# Substitutions in a minibinder against olive ECERIFERUM 1-like

The target was ECERIFERUM 1-like from Olea europaea subsp. europaea.

Target sequence: MTIFSTNSTLSLASKVRIESMQTVVPIKPTDPINSGRISVSPQNLDSSILGRRFHVILCYNKASDEDSGWLMAGWIKESLSIALCELPILAGRLRVQDSEDGDRDLQIILNDSGVRLVEARVEMKLADFLDLEEKKEAKGEVVFWEDVLEQNQLQFSPLFYVQVTNFSCGGYSIGISCSLLLADPFALTGFLKRWANEHNSLLSKLDAPKTPLCYLPKLRNLGSSKALLRS

Starting binder, 78 residues: MVEYEVDIDEDEKRVTIRRTDGDDVREFEYPLSPTVFEQIDDDDELDDDEREEAMERLFQALLPPFPDDPKLFVKPRR

Structure prediction before any mutation:
Amino acid sequence: MTIFSTNSTLSLASKVRIESMQTVVPIKPTDPINSGRISVSPQNLDSSILGRRFHVILCYNKASDEDSGWLMAGWIKESLSIALCELPILAGRLRVQDSEDGDRDLQIILNDSGVRLVEARVEMKLADFLDLEEKKEAKGEVVFWEDVLEQNQLQFSPLFYVQVTNFSCGGYSIGISCSLLLADPFALTGFLKRWANEHNSLLSKLDAPKTPLCYLPKLRNLGSSKALLRS
Amino acid sequence: MVEYEVDIDEDEKRVTIRRTDGDDVREFEYPLSPTVFEQIDDDDELDDDEREEAMERLFQALLPPFPDDPKLFVKPRR
């Protein structure tokens, strides 16, 4: 039996194995006529707004013996599909449209193209992962995303990614990468609340008596990048 | 040694974040609104580490639990 931690601080990238990549669409299709487009500020097309995003990593211990990683990922996918009906912009795609003046108009097309869902595995304990000293780079390996600026493909790029990572102890993480074009962190918390409620309902818990709140979708049509003032 | 407490008042639409560092107690108040994280990120009375910690603690306080006690890292990307 090896002594703790010293061999777990090596490159995490070589230890994380992606096992699948899927697309999760809203379970109920968005009406194509009403799917529309949401403009972001057409006059603020610098590269910083296109690269602005935030990451969230949620880590969970194993809940029960029946809570295998791949079975849990299946329930996570199904609940995500239901929750996306309340915030379909997450399943949309980036569209860049040039104007006659040479300006670029950024839009998000609500076309139900879906959220990227990655399932991964890492051969380490969750507790050892949480104790890593090099937090930024190592913990970035549990958040999958593609940088639209590095991919040379701005058109129809996904802006929301989810990675479910299974740890050797049976714990798991849900890594989320969200473009600030789609949502701010406050809006994401509202979505996560809805997603958690749907997840619990699928696990045979009766749904909560609370009515879901959809009060945040209108706030997602952001025309400027206010967050760029400080870094 | 540094502790952050988050109080969310749904009725008054107010978020209070209390930072305790030994005898030094500071409070920061923000509206409970869609722009709360941007307001924390723009708060010049906080340094970069304090902004990050405040945002992470608020995000965690706003999350419902999944079927276990989550351990949360919020990592804003600029």
């Amino acid at each position: 039996m090896t002594i703790f931690s010293t061999n777990s601080t090596l490159s995490l990238a070589s230890k994380v194995r992606i096992e699948s990549m899927q697309t999760v669409v809203p379970i109920k299709p968005t009406d194509p006529i009403n799917s529309g487009r949401i403009s972001v500020s057409p006059q603020n097309l610098d590269s910083s707004i296109l690269g602005r995003r935030f990451h969230v990593i949620l880590c969970y211990n194993k809940a029960s013996d029946e809570d295998s990683g791949w079975l849990m990922a299946g329930w996570i996918k199904e609940s995500l599909s239901i929750a996306l009906c309340e915030l379909p912009i997450l399943a949309g795609r980036l569209r860049v449209q040039d104007s006659e003046d040479g300006d670029r108009d950024l839009q998000i097309i609500l076309n139900d193209s879906g959220v990227r869902l990655v399932e991964a595995r890492v051969e380490m304990k969750l507790a050892d992962f949480l104790d890593l000293e090099e937090k930024k780079e190592a913990k970035g390996e549990v958040v999958f995303w593609e940088d639209v600026l590095e991919q040379n493909q701005l058109q129809f790029s996904p802006l929301f990614y989810v990675q479910v990572t299974n740890f050797s102890c049976g714990g798991y993480s849900i890594g989320i990468s969200c473009s600030l074009l789609l949502a701010d962190p406050f809006a994401l918390t509202g979505f996560l609340k809805r997603w958690a409620n749907e997840h619990n309902s699928l696990l045979s818990k009766l749904d909560a008596p609370k009515t879901p709140l959809c009060y945040l979708p209108k706030l997602r049509n952001l025309g400027s990048s206010k967050a760029l003032l400080r870094s | 040694m540094v502790e952050y407490e988050v109080d969310i008042d749904e009725d008054e639409k107010r978020v209070t974040i209390r930072r305790t560092d030994g005898d030094d107690v500071r409070e920061f108040e923000y509206p409970l609104s869609p722009t709360v994280f941007e307001q924390i990120d723009d708060d010049d009375e906080l340094d970069d580490d304090e902004r990050e910690e405040a945002m992470e603690r608020l995000f965690q306080a706003l999350l419902p639990p999944f079927p276990d006690d989550p351990k949360l890292f919020v990592k804003p990307r600029r």

All structures and binding changes here came from computational prediction, and none was measured.

## Design 1: Phe59→Trp and Lys71→Ala

Swapping in Phe59→Trp and Lys71→Ala gave a weaker predicted binder. Phe59, in the binder's second helix, had rested against the target's Val56, Pro185, Thr189 and Leu192, while Lys71, in its fourth strand, only grazed target Ile57 and Leu58. The variant could not be placed reliably. Tryptophan may have been too bulky for that largely nonpolar patch, though the two effects could not be separated.

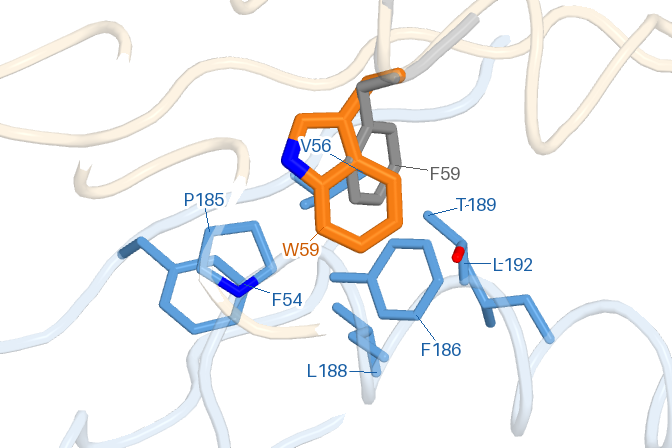
Phe59→Trp overlaid on the parent pose near target Val56, Pro185, Thr189 and Leu192, with the old side chain gray, the new one orange and target residues blue. Here and below, any dashes link polar atoms that lie close in one sampled model; some don't hold up in repeat predictions, and the text doesn't count them.

## Design 2: Asp48→Asn

The predicted effect of Asp48→Asn on binding was essentially nil. Asp48, in the second helix, had no consistent target contact, so removing its charge probably cost little, although the variant's pose was uncertain. The starting binder remained the parent sequence.

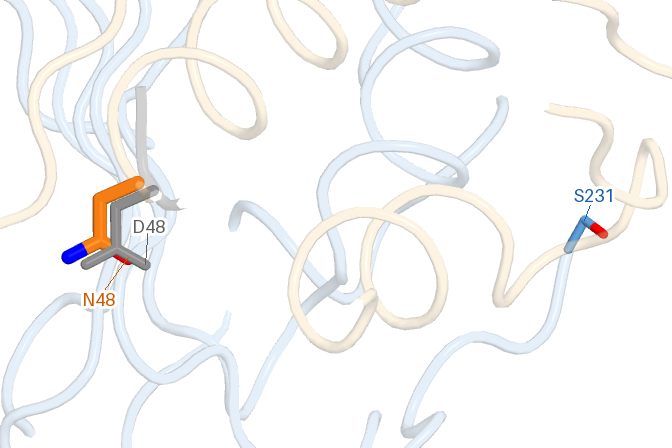
Asp48→Asn, shown with target Ser231.

## Design 3: Asp44→Glu and Lys75→Arg

Asp44→Glu with Lys75→Arg left modelled binding about where it was. Binder loop position 44 made no lasting contact either way. Lys75, in the fourth strand, had brushed target His55 and Lys136. In a shifted pose, Arg75 formed a backbone hydrogen bond with His55, and binder Phe66 reached target Pro217. However, the arginine also lay against target Lys139, where like charges may have cancelled any benefit. Neither substitution was kept.

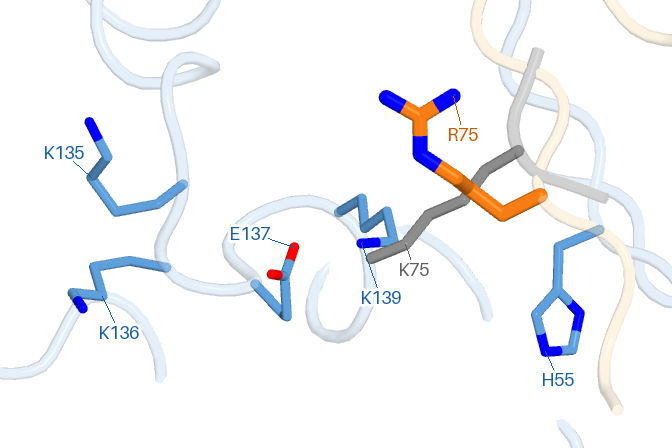
Lys75→Arg beside target His55, Lys136 and Lys139.

## Design 4: Phe59→Ile and Leu63→Phe

Phe59→Ile and Leu63→Phe together seemed to hurt predicted binding. Both original residues, a helical turn apart, had touched target Leu192, and the variant had no dependable pose. Since both replacements were hydrophobic, the loss suggested that shape mattered here as well as greasiness.

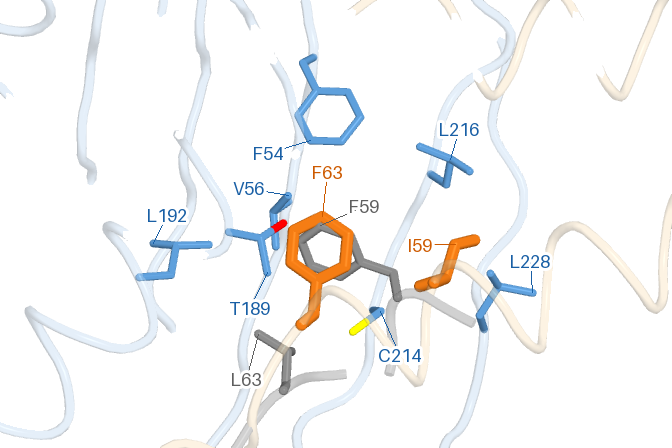
Phe59→Ile and Leu63→Phe with target Phe54, Val56, Thr189 and Leu192.

## Design 5: Asp44→Glu and Phe59→Asn

With Asp44→Glu and Phe59→Asn, the binder came out weaker in the prediction, and its placement was unresolved. Glu44 had already appeared in design 3 without a net penalty, making Asn59 the likelier cause. A small polar amide would be a poor substitute for a ring covering target Val56, Pro185 and Leu192.

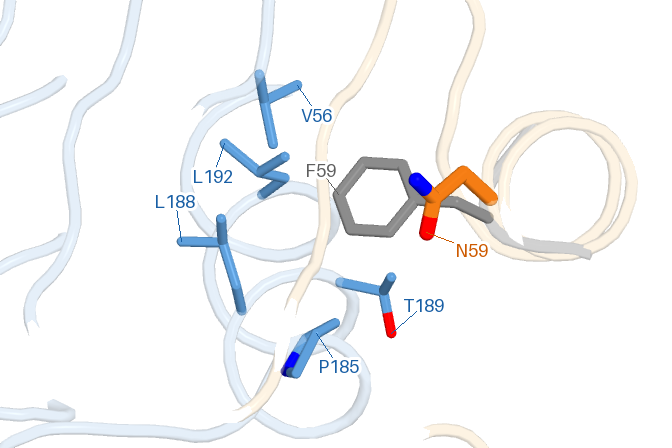
Phe59→Asn overlaid on the parent pose, with target Val56, Pro185, Leu188, Thr189 and Leu192.

## Design 6: Arg51→Asp and Phe73→Ile

The computed effect of Arg51→Asp plus Phe73→Ile was unfavorable. Arg51, in the second helix, had no regular target partner, and Phe73, in the fourth strand, only skimmed target His55 and Val56. No trustworthy pose emerged, and these sparse contacts did not explain the loss.

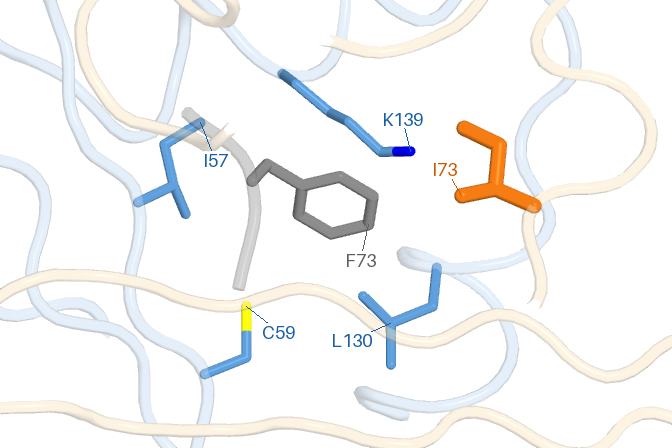
Phe73→Ile overlaid on the parent pose, near target Ile57, Cys59, Leu130 and Lys139.

## Design 7: Arg51→Phe and Lys75→Ile

Arg51→Phe with Lys75→Ile weakened predicted binding and left the pose in doubt. Neither original residue had engaged the target much. Both designs that replaced binder Arg51 lost ground, perhaps because it supported the binder's own fold, but each carried a second substitution.

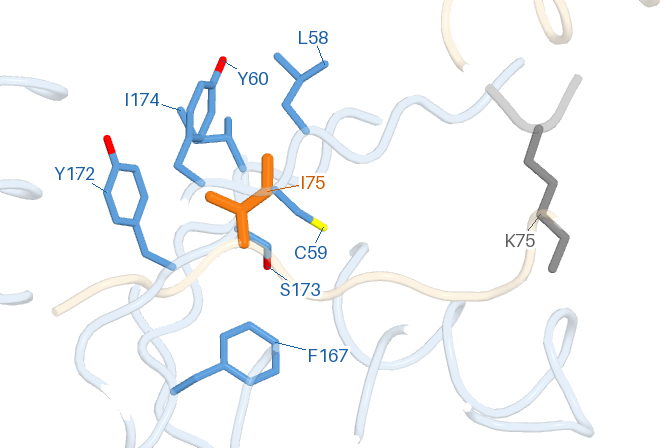
Lys75→Ile overlaid on the parent pose, with target Leu58, Cys59, Tyr60 and Tyr172.

## Design 8: Arg78→Asp

Arg78→Asp seemed to help predicted binding a great deal. The binder's last residue had been in glancing contact with target Arg52, putting like charges close together. Asp78 formed no persistent contact, so relief of repulsion was a more plausible explanation than a new bond.

The pose also moved. In the binder's first helix, Val36 met target Pro185, and Phe37 left target Phe186 for Phe54 and Ala183. This design became the parent sequence.

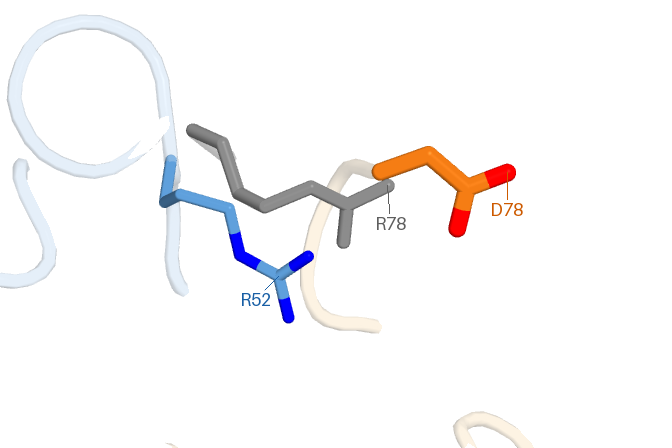
Arg78→Asp near target Arg52, with the old binder overlaid on the new pose.

## Design 9: Val36→Gln and Phe59→Trp

Introducing Val36→Gln and Phe59→Trp produced a far weaker predicted binder with no reliable placement. In the parent sequence both residues leaned on target Pro185, and Phe59 now also reached target Phe54 and Leu188. A polar glutamine, an oversized ring or both could have disrupted this hydrophobic cluster.

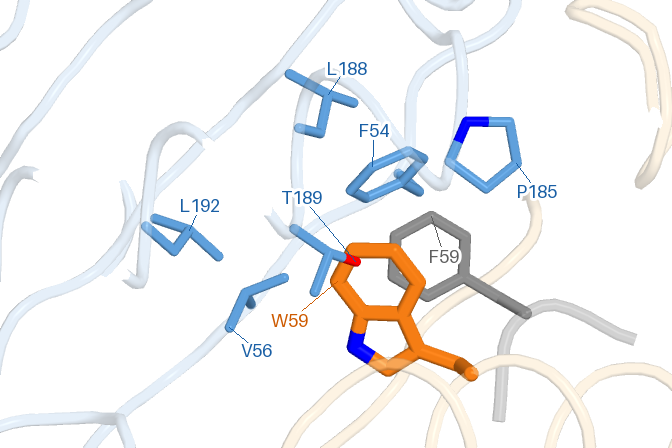
Phe59→Trp among target Phe54, Val56, Pro185, Leu188, Thr189 and Leu192.

## Design 10: Glu52→Asp and Met55→Tyr

The modelled effect of Glu52→Asp and Met55→Tyr was strongly unfavorable. In the binder's second helix, Glu52 had formed a salt bridge with target Lys136, and Met55 had lightly touched target Phe54. The shorter aspartate might not have reached the lysine, and the rigid tyrosine might have crowded Phe54, but there was no credible pose to check either idea against.

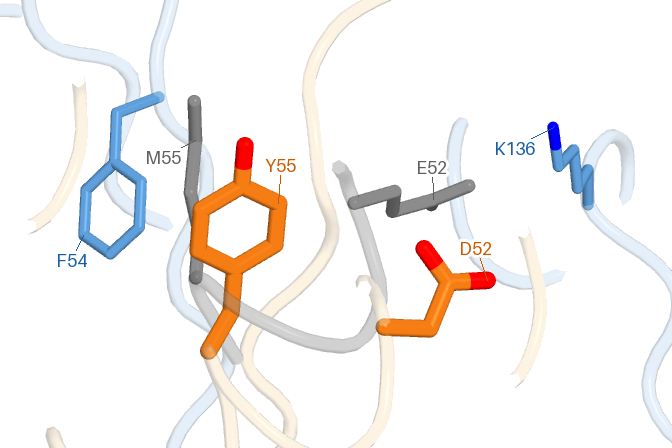
Glu52→Asp and Met55→Tyr with target Phe54 and Lys136.

## Design 11: Pro34→Tyr and Leu72→Asn

Pro34→Tyr with Leu72→Asn sharply weakened computed binding and left the complex poorly defined. Pro34, in the loop before the binder's first helix, had sat against target Asp184. Leu72, in the fourth strand, had no stable target contact in this parent. Losing proline's backbone constraint may have unsettled the loop.

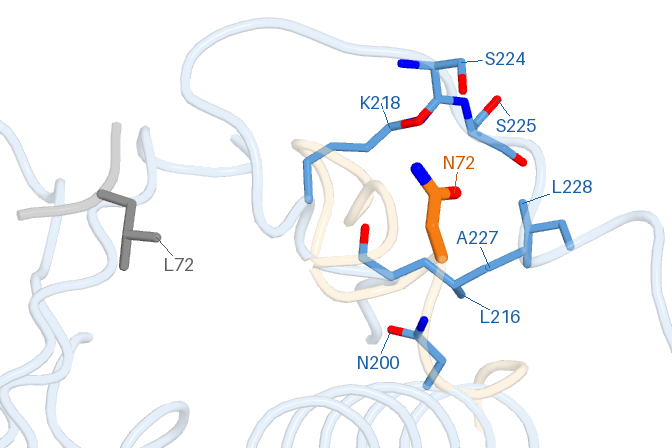
Leu72→Asn overlaid on the parent pose, with target Leu216, Lys218, Ala227 and Leu228.

## Design 12: Val74→Ser

Val74→Ser alone appeared to hurt predicted binding badly, and the variant found no convincing pose. Val74 had no sustained target contact, so lost contacts did not account for this. Valine favors strand conformations and buries well, so serine may have destabilized the binder's fourth strand.

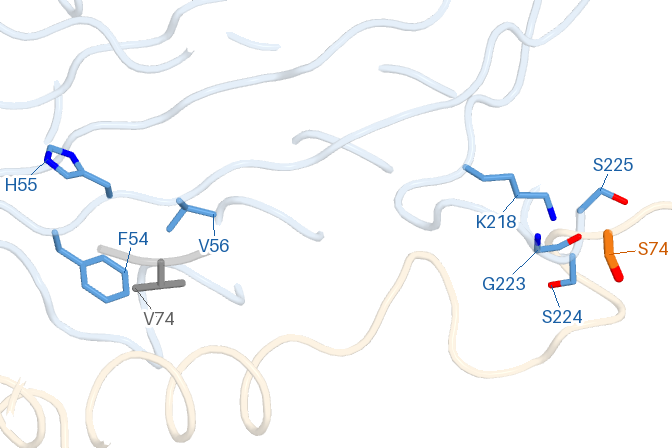
Val74→Ser overlaid on the parent pose, near target Phe54, His55 and Val56.

## Design 13: Pro34→Val and Leu72→Ile

Putting in Pro34→Val and Leu72→Ile made the predicted binder much weaker, again without a clear pose. These substitutions were milder than those in design 11, yet also fared badly. Binder Pro34 beside target Asp184, or the exact shape of binder Leu72, may have been important, but neither position was changed alone.

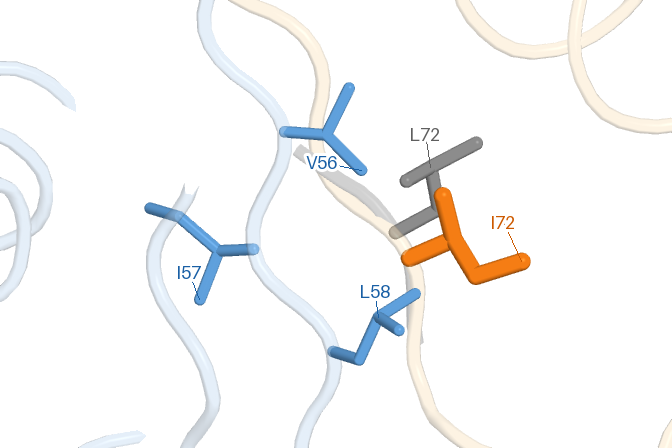
Leu72→Ile beside target Val56, Ile57 and Leu58.

## Design 14: Pro64→Gly and Lys75→Tyr

The predicted effect of Pro64→Gly and Lys75→Tyr was favorable. Gly64, just past the second helix, gave up proline's contact with target Lys193. Lys75 had lacked a firm partner in this parent, whereas Tyr75 hydrogen-bonded to target His55, paired with its backbone, and lay against target Lys139. An uncharged polar ring plausibly suited that spot, although glycine's flexibility could also have helped.

As the pose shifted, binder Asp42 gained a salt bridge with target Arg52, Leu62 a backbone hydrogen bond to target Lys193, and Phe66 a contact with target Leu192. Both substitutions entered the parent sequence.

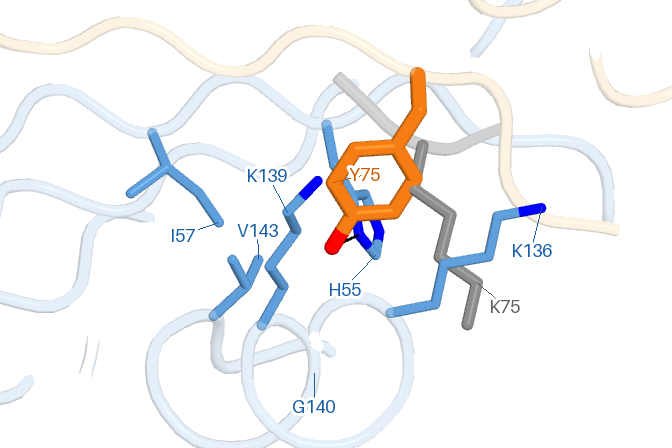
Lys75→Tyr with target His55, Ile57 and Lys139.

## Design 15: Leu32→Val and Phe37→Trp

Leu32→Val with Phe37→Trp reduced modelled binding. Val32, in a binder loop, still touched target Phe186, and Trp37 kept target Phe54 and Pro185 while adding Ala183. Binder Lys71 reached target Leu130, and the salt bridge to target Arg52 passed from Asp42 to Asp78. These contacts offered no clear reason for the decline.

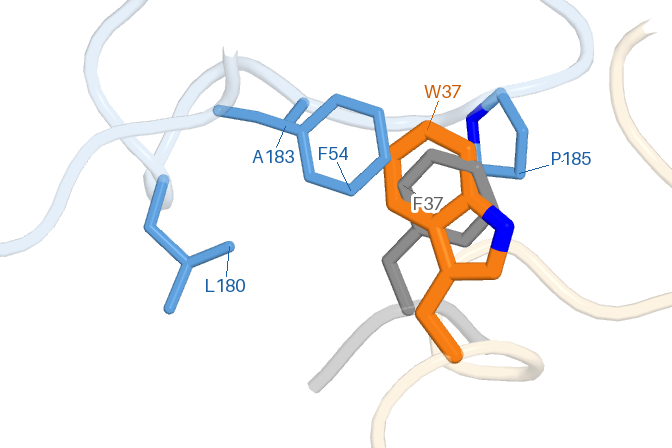
Phe37→Trp near target Phe54, Leu180, Ala183 and Pro185.

## Design 16: Glu38→Asn

Glu38→Asn seemed not to matter for predicted binding. Glu38, in the first helix, had contacted target Pro42 and Leu180 and hydrogen-bonded to the backbone of Gln43. The shorter asparagine only grazed Leu180, but binder Glu52 gained a salt bridge with target Lys139, possibly compensating. The parent sequence stayed unchanged.

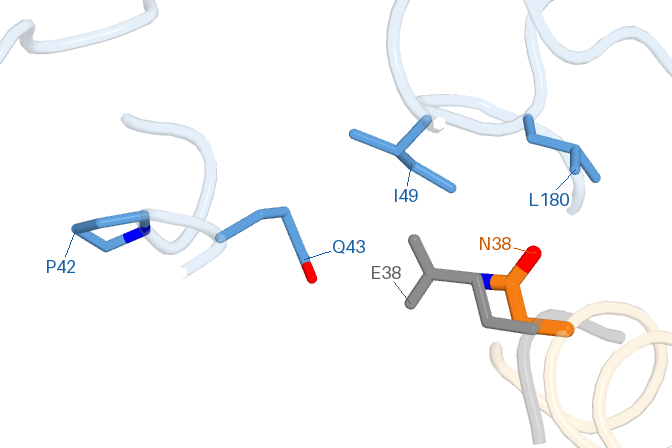
Glu38→Asn with target Pro42, Gln43 and Leu180.

## Design 17: Pro70→Val and Arg77→Glu

With Pro70→Val and Arg77→Glu, the binder ended up stronger in the prediction. Val70, in the fourth strand, kept proline's contact with target Tyr60 but lost Leu58. Glu77, in the binder's tail, retained the backbone pairing with target Arg53 and the contacts with Arg53, His55 and Trp145, and added a hydrogen bond to His55.

The pose adjusted: binder Asp69 paired with the backbone of target Asn61, Val36 reached target Phe186, and Phe66 moved from target Leu192, Lys193 and Ala196 to Leu58. Valine may have made a more regular strand, and glutamate probably suited the nearby Arg53 better. Both were kept, with their individual contributions unknown.

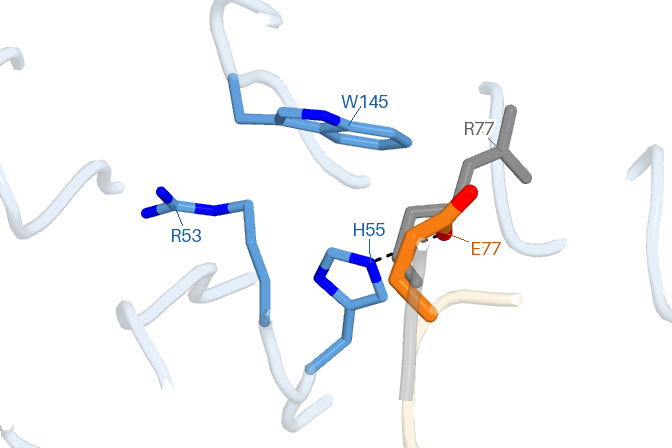
Arg77→Glu beside target Arg53, His55 and Trp145.

## What the predictions favored for this target

Design 17 was the best overall, with a confidently modelled interface and far better predicted binding than the start. It carried Pro64→Gly, Pro70→Val, Lys75→Tyr, Arg77→Glu and Arg78→Asp.

Final sequence: MVEYEVDIDEDEKRVTIRRTDGDDVREFEYPLSPTVFEQIDDDDELDDDEREEAMERLFQALLGPFPDDVKLFVYPED

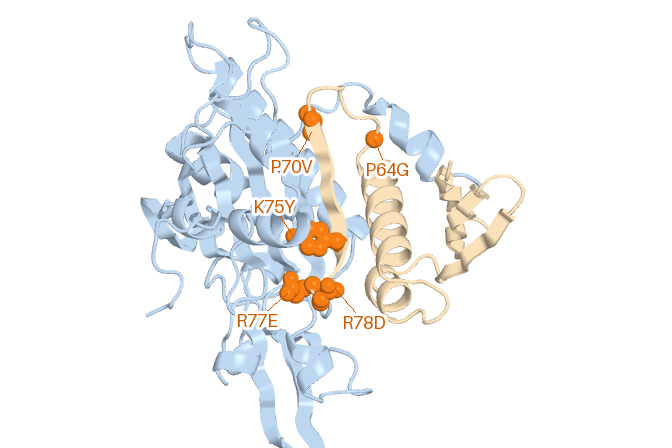
The final complex, with the target pale blue, the binder pale orange and side chains that differ from the start as orange spheres.

The predictions favored a binder strand running along the target's strand, with binder Asp69, Lys71, Phe73, Tyr75 and Glu77 pairing through their backbones with target Asn61, Cys59, Ile57, His55 and Arg53, respectively. Between them, hydrophobic Val70, Leu72 and Val74 covered target Tyr60, Leu58 and Val56. Tyrosine at 75 and glutamate at 77 appeared to suit the area around target His55.

They also favored well-fitted nonpolar side chains over target Phe54, Val56 and the helix from Pro185 to Lys193. Binder Phe59 was central, flanked by Leu32, Val36, Phe37, Leu62 and Leu63. Near target Arg52 and Arg53, acidic residues were preferred, with binder Asp41 and Asp42 forming salt bridges to Arg52.

The main things to avoid were positive charge at the binder's tail and a small polar residue in place of Val74. Replacing binder Phe59, Pro34, Arg51 or Leu72 also consistently accompanied weaker predicted binding, as did the combined change at Glu52 and Met55, although all of that evidence came from paired substitutions.